Designing a minibinder for a cytochrome b5 domain protein

The target is a cytochrome b5 heme-binding domain-containing protein from Chytridiomycetes, and the sequence used here may cover only one domain of it.

Target sequence: MSFGNIKPGEGPDLPPGDKVFTAAELAQYNGESEGKPIYLAVKGVVYDVTKSAQMYGPTGGYKNFAGKDASMALGKSSTKIEDCVGDYSTLSAEQLDVLNKWEAFFKKKYNILGTVARS

Starting binder, a helical protein of 90 residues: MAEKALERLLRLIEEIEDPEERANAREIYEELSEELSSAIGSFSYELEYAEDDYMFLLQFKMALRDFPEGEKKEKLKAFYDKLKERVKKR

Folding the sequences together gives this model.
Amino acid sequence: MSFGNIKPGEGPDLPPGDKVFTAAELAQYNGESEGKPIYLAVKGVVYDVTKSAQMYGPTGGYKNFAGKDASMALGKSSTKIEDCVGDYSTLSAEQLDVLNKWEAFFKKKYNILGTVARS
Amino acid sequence: MAEKALERLLRLIEEIEDPEERANAREIYEELSEELSSAIGSFSYELEYAEDDYMFLLQFKMALRDFPEGEKKEKLKAFYDKLKERVKKR
């Protein structure tokens, strides 16, 4: 019997959203506020990862990505907070390939809510 | 909680065609399975349900970053590299 567990393999069930998030707004969805969804960004695109709260919530292995742009961290295969920055321009070609694999994974699994503001 | 993620890893090992490589990988798995179970803790759900084998290995690599430094971690890195190369060819 499921107690609200998010089932694996479920893909997106909504068309992509077009909301523009500030970094401060995105940070509100960091898994530390009970009852609020959990969001994160990859290459500037904001994904709803709430169904995977076991990973991205406060006890999960990816908790540091919650509420942040995880692009550089994903390319580096890092979970360190200091790597959770959206500027991935310093990644090597191999690291960029890893980031692109993660991007494809997020696109197939989670609803897109919008993007992170550049300025 | 890591039990099913480790079963998935074992299935990748059993797909190795070269019998000597397969036996070596199986030996590493058996030697380190308890340490792996401990190290991958909160990653186990995503590892169990990773979309494909390449994605599984990327998430497995992420989990190994928390594995204690030492000889065992080096064995796991070599083991991971062999599996990754095989899966990339597919």
């Amino acid at each position: 019997m499921s107690f609200g567990n998010i089932k694996p393999g479920e893909g997106p069930d909504l068309p992509p959203g077009d909301k523009v998030f500030t970094a401060a707004e995105l940070a509100q969805y960091n898994g530390e506020s009970e009852g609020k969804p959990i969001y994160l960004a990859v290459k500037g695109v904001v994904y709803d990862v709430t169904k995977s709260a076991q990973m991205y919530g406060p006890t999960g292995g990816y908790k540091n990505f919650a509420g942040k742009d995880a692009s550089m961290a994903l390319g580096k295969s890092s979970t360190k907070i200091e790597d959770c920055v959206g500027d991935y321009s310093t990644l090597s070609a191999e690291q960029l390939d890893v980031l692109n694999k993660w991007e494809a994974f997020f696109k197939k699994k989670y609803n897109i809510l919008g993007t992170v503001a550049r300025s | 909680m890591a039990e099913k993620a480790l079963e998935r890893l074992l299935r990748l090992i059993e797909e190795i065609e070269d019998p000597e490589e397969r036996a070596n990988a199986r030996e590493i798995y058996e030697e380190l399975s308890e340490e792996l179970s401990s190290a991958i803790g909160s990653f186990s759900y995503e590892l169990e349900y990773a979309e494909d084998d390449y994605m599984f290995l990327l998430q497995f690599k992420m989990a190994l970053r928390d594995f204690p430094e030492g000889e065992k971690k080096e064995k796991l890195k070599a083991f991971y590299d062999k599996l990754k190369e095989r899966v990339k060819k597919r």

The site on the target is a largely hydrophobic patch that includes Met55, Tyr62, Phe65, Leu74, Val98, Trp102 and Phe105. Around it lie Lys101, Lys108, Lys109 and loops carrying Gly61 and Ser77. The binder meets this surface mainly with helices 2 and 3.

Every structure and every effect on binding described here is predicted by computation rather than measured. Each mutant is built from, and compared with, the best design so far, called the incumbent. Its mutations carry forward only if it becomes the new incumbent.

1. Phe43Ile + Glu51Tyr. The binder's Phe43, in helix 2, rests on target Met55, Gly61 and Tyr62, while its loop residue Glu51 forms a salt bridge with target Lys108. The mutant scores below the starting design. No reliable binding geometry emerges, so the new contacts are unknown. Losing either the aromatic ring at 43 or the charge pair could be responsible.

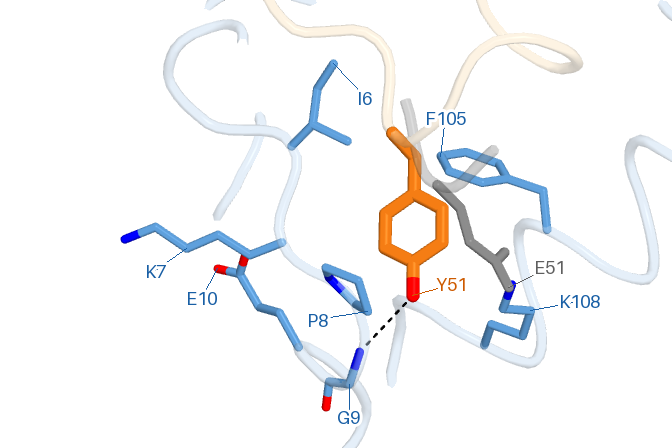
Binder mutation Glu51Tyr near target Phe105 and Lys108, with the old side chain gray, the new one orange and target residues blue. Dashes in these pictures mark polar contacts in a single prediction; a bond that most other predictions lack is treated as absent in the text.

2. Glu51Arg + Met62Leu. Binder Glu51 pairs with target Lys108, and binder Met62, in helix 3, nestles among target Tyr62, Phe65, Leu74, Ser77, Ser78 and Trp102. The modelled interaction gets weaker, and the binder's placement is uncertain. Arginine may repel the lysine, and branched leucine may not reach where flexible methionine does.

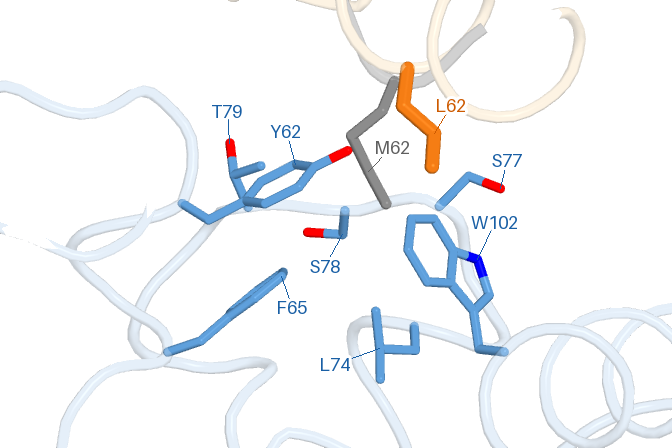
Met62Leu, overlaid on the incumbent's pose, among target Tyr62, Phe65, Leu74 and Trp102.

3. Ser42Asn + Gln59Phe. In binder helix 2, Ser42 touches target Gly60 and hydrogen-bonds to the backbone of target Gly61. In helix 3, Gln59 leans on target Trp102. This pair scores below the incumbent and yields no dependable pose. Both replacements are larger, so crowding at either position is possible.

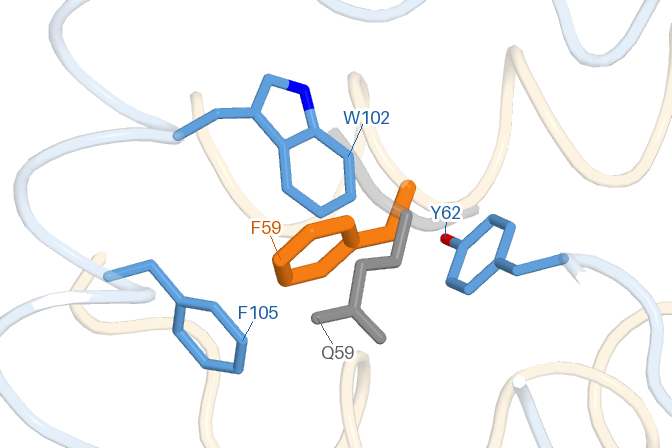
Gln59Phe beside target Tyr62, Trp102 and Phe105.

4. Met55Val + Leu58Met. Both positions lie in binder helix 3, where Met55 covers target Trp102 and Phe105, and Leu58 meets target Val98, Lys101 and Trp102. The result is a weaker modelled interaction with unresolved contacts. Valine is short and a poorer helix former, which may loosen the packing around the tryptophan, though the change at 58 could also contribute.

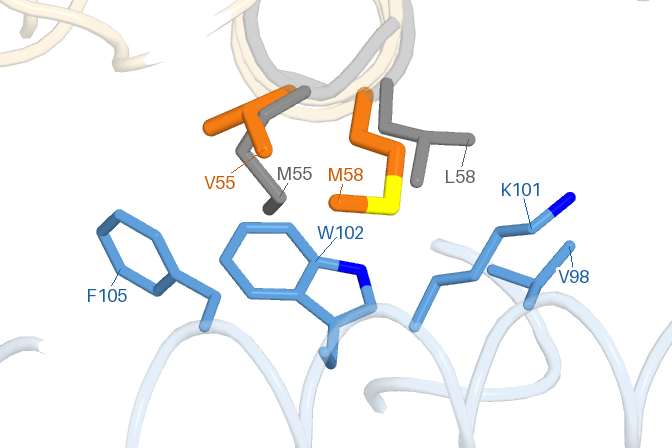
Met55Val + Leu58Met with target Val98, Lys101, Trp102 and Phe105.

5. Phe43Leu + Glu51Leu. Leucines replace the binder ring that lies on target Met55, Gly61 and Tyr62 and the acid that pairs with target Lys108. The mutant scores below the incumbent and cannot be placed with confidence. As in mutant 1, ring and charge disappear together, so their effects cannot be separated.

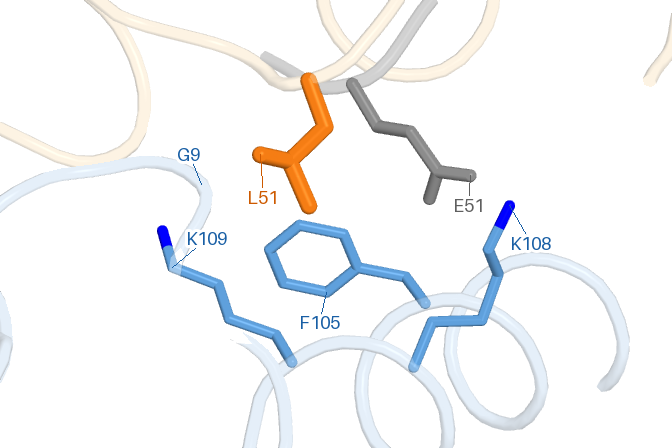
Glu51Leu, overlaid on the incumbent's pose, near target Phe105, Lys108 and Lys109.

6. Glu51Ile + Met62Gly + Arg65Lys. On the binder, Glu51 bridges to target Lys108, Met62 fills the hollow by target Leu74 and Trp102, and Arg65 in helix 3 hydrogen-bonds to the backbone of target Ser77. The modelled interaction weakens, leaving no trustworthy pose. Glycine would vacate the hollow and tends to destabilize helices, making it a plausible but unproven cause.

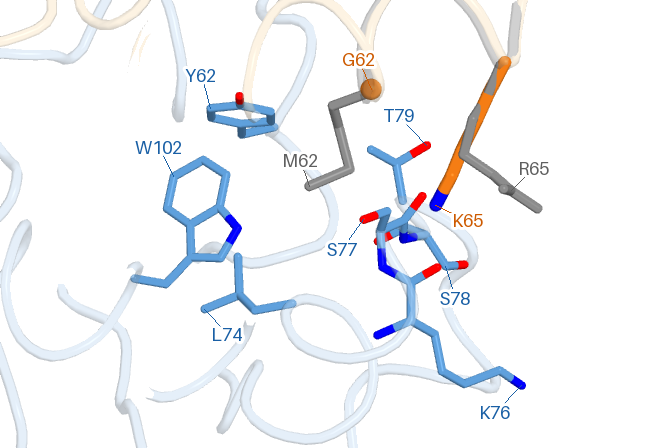
Met62Gly + Arg65Lys, overlaid on the incumbent's pose, with target Leu74, Ser77, Ser78 and Trp102.

7. Glu51Asp + Met55Arg. Binder Glu51 reaches target Lys108, and binder Met55 lies against target Trp102 and Phe105. This mutant scores below the incumbent, and its geometry is unclear. Aspartate keeps the charge but shortens the reach, while arginine brings a positive charge to a hydrophobic spot flanked by lysines. Either could be costly.

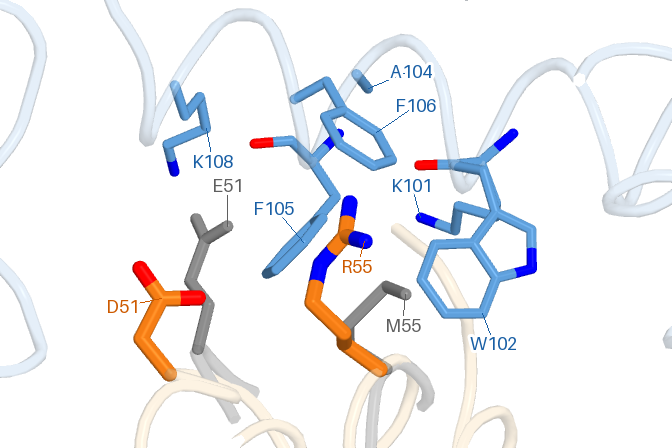
Glu51Asp + Met55Arg, overlaid on the incumbent's pose, near target Lys101, Trp102, Phe105 and Lys108.

8. Leu58Ile + Arg65Trp. The binder's Leu58 contacts target Val98, Lys101 and Trp102, and its Arg65 bonds to the backbone of target Ser77. The mutant scores about level with the incumbent, which stays. Ile58 keeps target Val98 and Trp102, and Trp65 settles on target Ser78 and Lys80. The binder shifts, gaining packing along helix 2 but losing, among other contacts, the Ser42 hydrogen bond and the salt bridge from its Glu46 to target Lys109. Gains and losses appear to cancel.

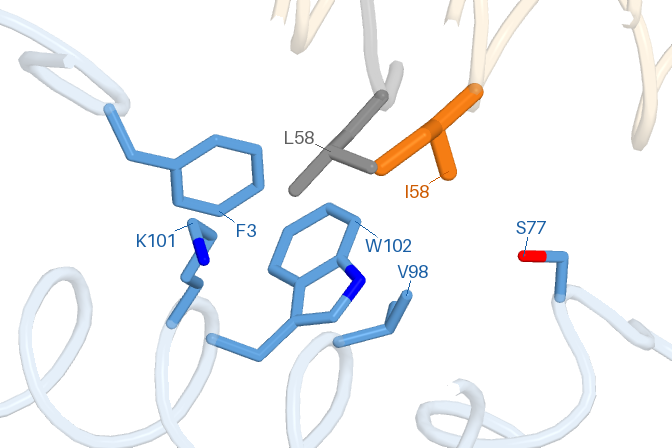
Leu58Ile beside target Val98, Lys101 and Trp102.

9. Ser42Gly + Phe79Met. Binder Ser42 engages target Gly60 and Gly61, whereas Phe79, in binder helix 4, has no consistent target contact. The modelled interaction is essentially unchanged, and the incumbent is kept. This hints that the serine side chain is dispensable, although the pose is too uncertain to show why.

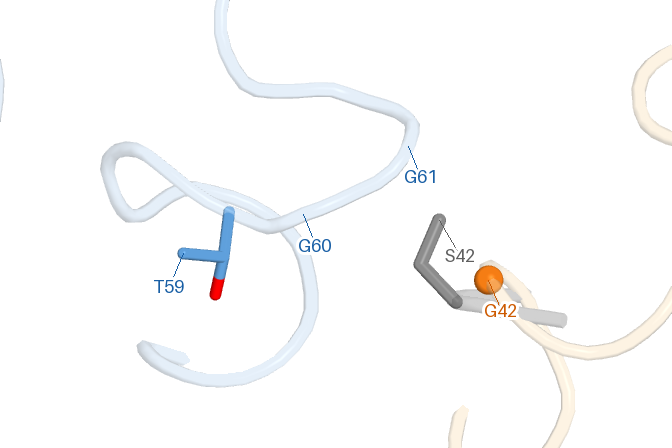
Ser42Gly, overlaid on the incumbent's pose, next to target Thr59, Gly60 and Gly61.

10. Leu10Arg + Tyr49Glu + Gln59Phe. Binder Leu10 (helix 1) and Tyr49 (helix 2) make no lasting contact with the target, while Gln59 touches target Trp102. The combination scores below the incumbent, without a reliable pose. Gln59Phe is shared with mutant 3, which casts suspicion on it, but arginine at 10 might also disturb the binder's own fold.

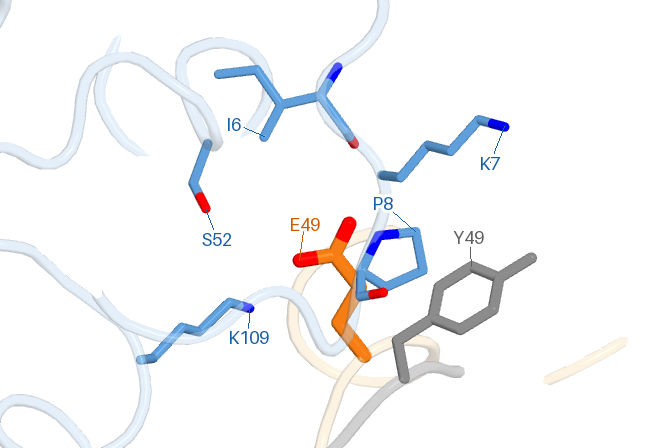
Tyr49Glu, overlaid on the incumbent's pose, with target Lys7, Ser52 and Lys109.

11. Phe43Tyr + Tyr49Lys. The binder's Phe43 sits on target Met55, Gly61 and Tyr62, and its Tyr49 has no regular partner. The mutant scores on a par with the incumbent and is not adopted. Tyr43 holds target Gly61 and Tyr62 but leaves Met55. Binder Arg65 gains a hydrogen bond to the backbone of target Lys76, while binder Ser42, Glu46 and Met62 each give up an interaction. Set beside mutants 1 and 5, this suggests a preference for a ring at 43, though those also changed Glu51.

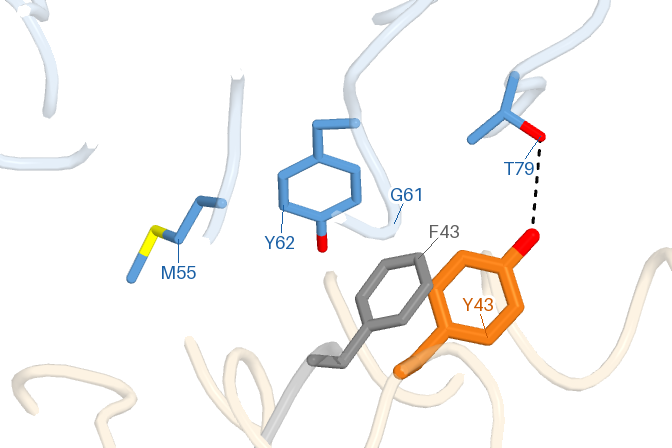
Phe43Tyr with target Met55, Gly61, Tyr62 and Thr79.

12. Glu46Leu + Leu58Arg. Glu46, in binder helix 2, touches target Met55 and pairs with target Lys109. Binder Leu58 lies on target Val98, Lys101 and Trp102. Here the modelled interaction gets weaker, and no clear arrangement is found. Likely liabilities are the lost charge pair and a new positive charge beside target Lys101.

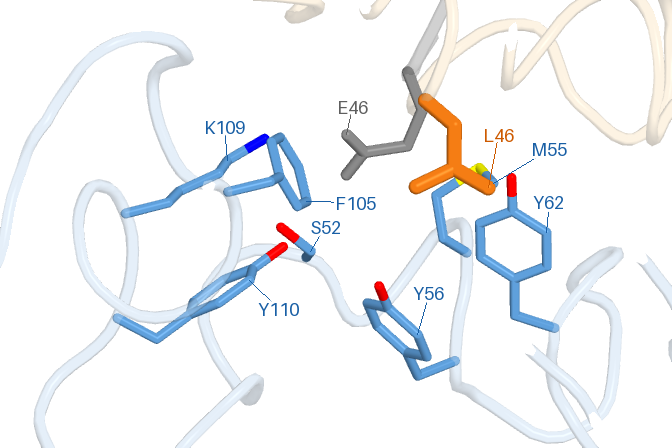
Glu46Leu, overlaid on the incumbent's pose, near target Met55, Tyr62 and Lys109.

13. Arg8His + Gln59His + Asp66Asn. Of these binder residues, Gln59 contacts target Trp102, while Arg8 (helix 1) and Asp66 (helix 3) have no persistent target partner. The mutant scores above the incumbent and replaces it, so all three mutations carry forward. His59 keeps target Trp102 and both packs against and hydrogen-bonds to target Tyr62. The binder shifts, bringing its Tyr45, Glu46 and Glu51 onto target Met55, Tyr62 and Phe105, respectively. It loses the original Ser42 hydrogen bond, the Glu46 salt bridge and the packing of Glu51 on target Lys108. A small polar ring may suit position 59 because it can hydrogen-bond where phenylalanine cannot, but no mutant isolates it.

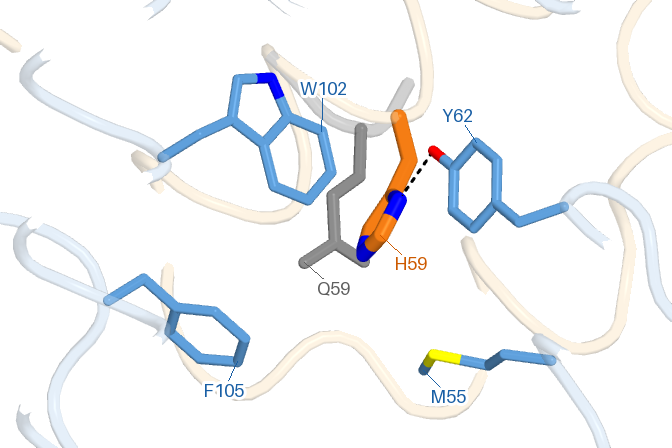
Gln59His among target Met55, Tyr62, Trp102 and Phe105.

14. His8Arg + Leu32Tyr + Asn66Thr. These binder positions, in helices 1, 2 and 3, all lack stable contact with the target. The mutant scores below the new incumbent. The replacements make no stable contact either, yet binder Met62 loses target Trp102, and binder Arg65 parts from target Ser78 and Lys80. The effect is probably indirect, and the contacts do not reveal which mutation causes it.

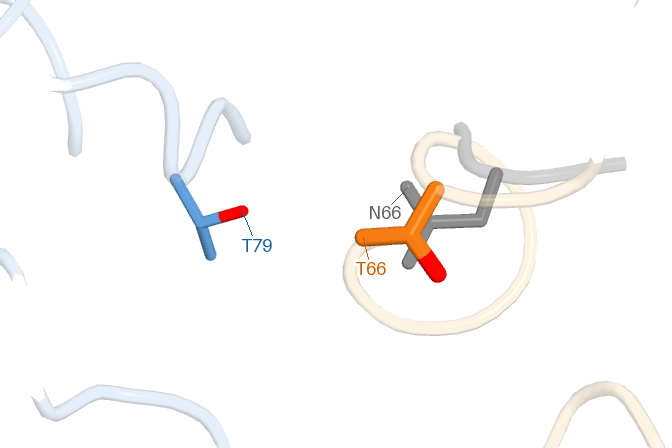
Asn66Thr near target Thr79.

15. Tyr49Arg + Arg65Asn. Binder Tyr49 has no steady partner, while binder Arg65 now lies against target Ser77 and Ser78, close to the positive charge of target Lys80. The modelled interaction gets stronger, and both mutations join the incumbent. Asn65 hydrogen-bonds to the backbone of target Ser77, and Arg49 finds no lasting contact. Binder Asn66 gains a hydrogen bond to target Thr79, while binder Glu51 leaves target Phe105. A neutral amide plausibly engages this loop without repelling the lysine, although Arg49 may also contribute.

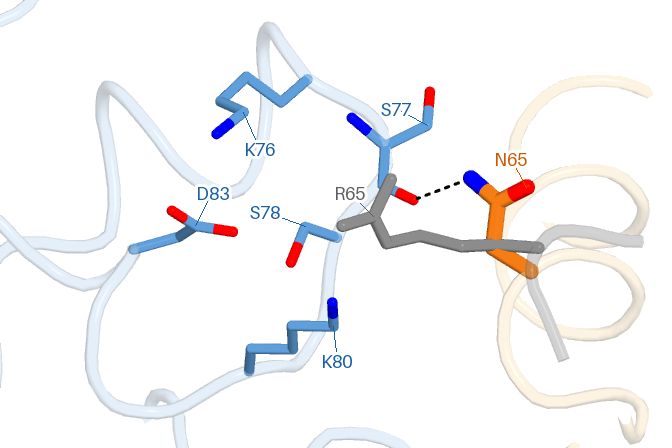
Arg65Asn beside target Ser77, Ser78 and Lys80.

16. Ser42Leu + Lys61Arg. Binder Ser42 now shares a backbone-to-backbone hydrogen bond with target Gly61, and Lys61, in binder helix 3, touches target Ser77. The mutant scores far above the incumbent and takes its place. Leu42 lies against target Gly61, and Arg61 keeps the contact with target Ser77. Binder Phe43 trades target Thr79 for target Met55, and binder Asn66 loses its hydrogen bond. Target Lys101 gains a salt bridge with binder Asp52 and packing from binder Met55. Glycine leaves its backbone exposed, so leucine may cover it and help seat the binder, but the credit cannot be divided between the two mutations.

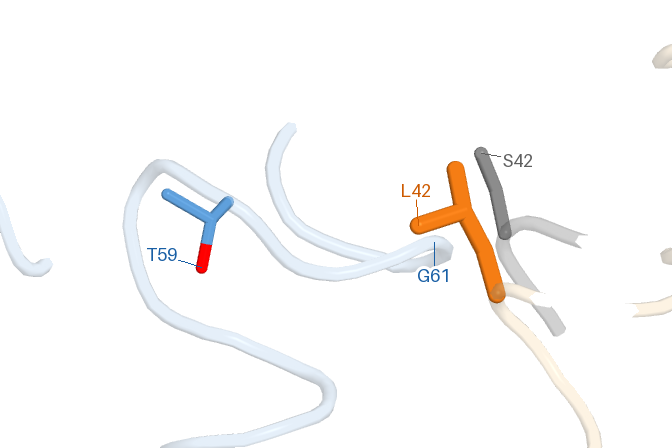
Ser42Leu next to target Thr59 and Gly61.

Mutant 16 is the best design overall, with a modelled interaction far stronger than the starting binder's. It carries Arg8His + Ser42Leu + Tyr49Arg + Gln59His + Lys61Arg + Arg65Asn + Asp66Asn.

Final sequence: MAEKALEHLLRLIEEIEDPEERANAREIYEELSEELSSAIGLFSYELERAEDDYMFLLHFRMALNNFPEGEKKEKLKAFYDKLKERVKKR

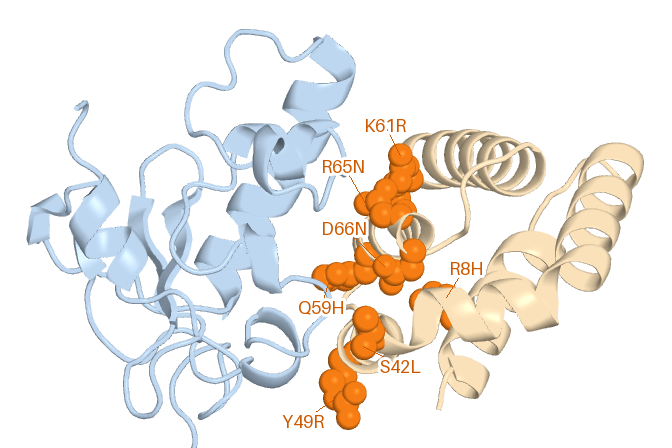
The final complex, with the target pale blue, the binder pale orange and side chains that differ from the start as orange spheres.

For this target, the predictions favor a hydrophobic center: binder Met55 and Leu58 on target Trp102, Met62 reaching toward target Phe65 and Leu74, and an aromatic ring at 43 on target Tyr62. Tyrosine at 43 and isoleucine at 58 appear tolerated. Around this center they favor binder Leu42 over target Gly61, His59 bonding to target Tyr62, and Arg61 and a neutral Asn65 against target Ser77. Acidic side chains suit the lysine rim, where the final model pairs binder Glu46, Glu51 and Asp52 with target Lys109, Lys108 and Lys101, respectively.

The predictions disfavor designs that replace binder Glu51, Met55 or Met62, remove the ring at 43, put phenylalanine at 59, or combine loss of Glu46 with arginine at 58. Because every mutant changes several residues, each preference for a single position remains an inference.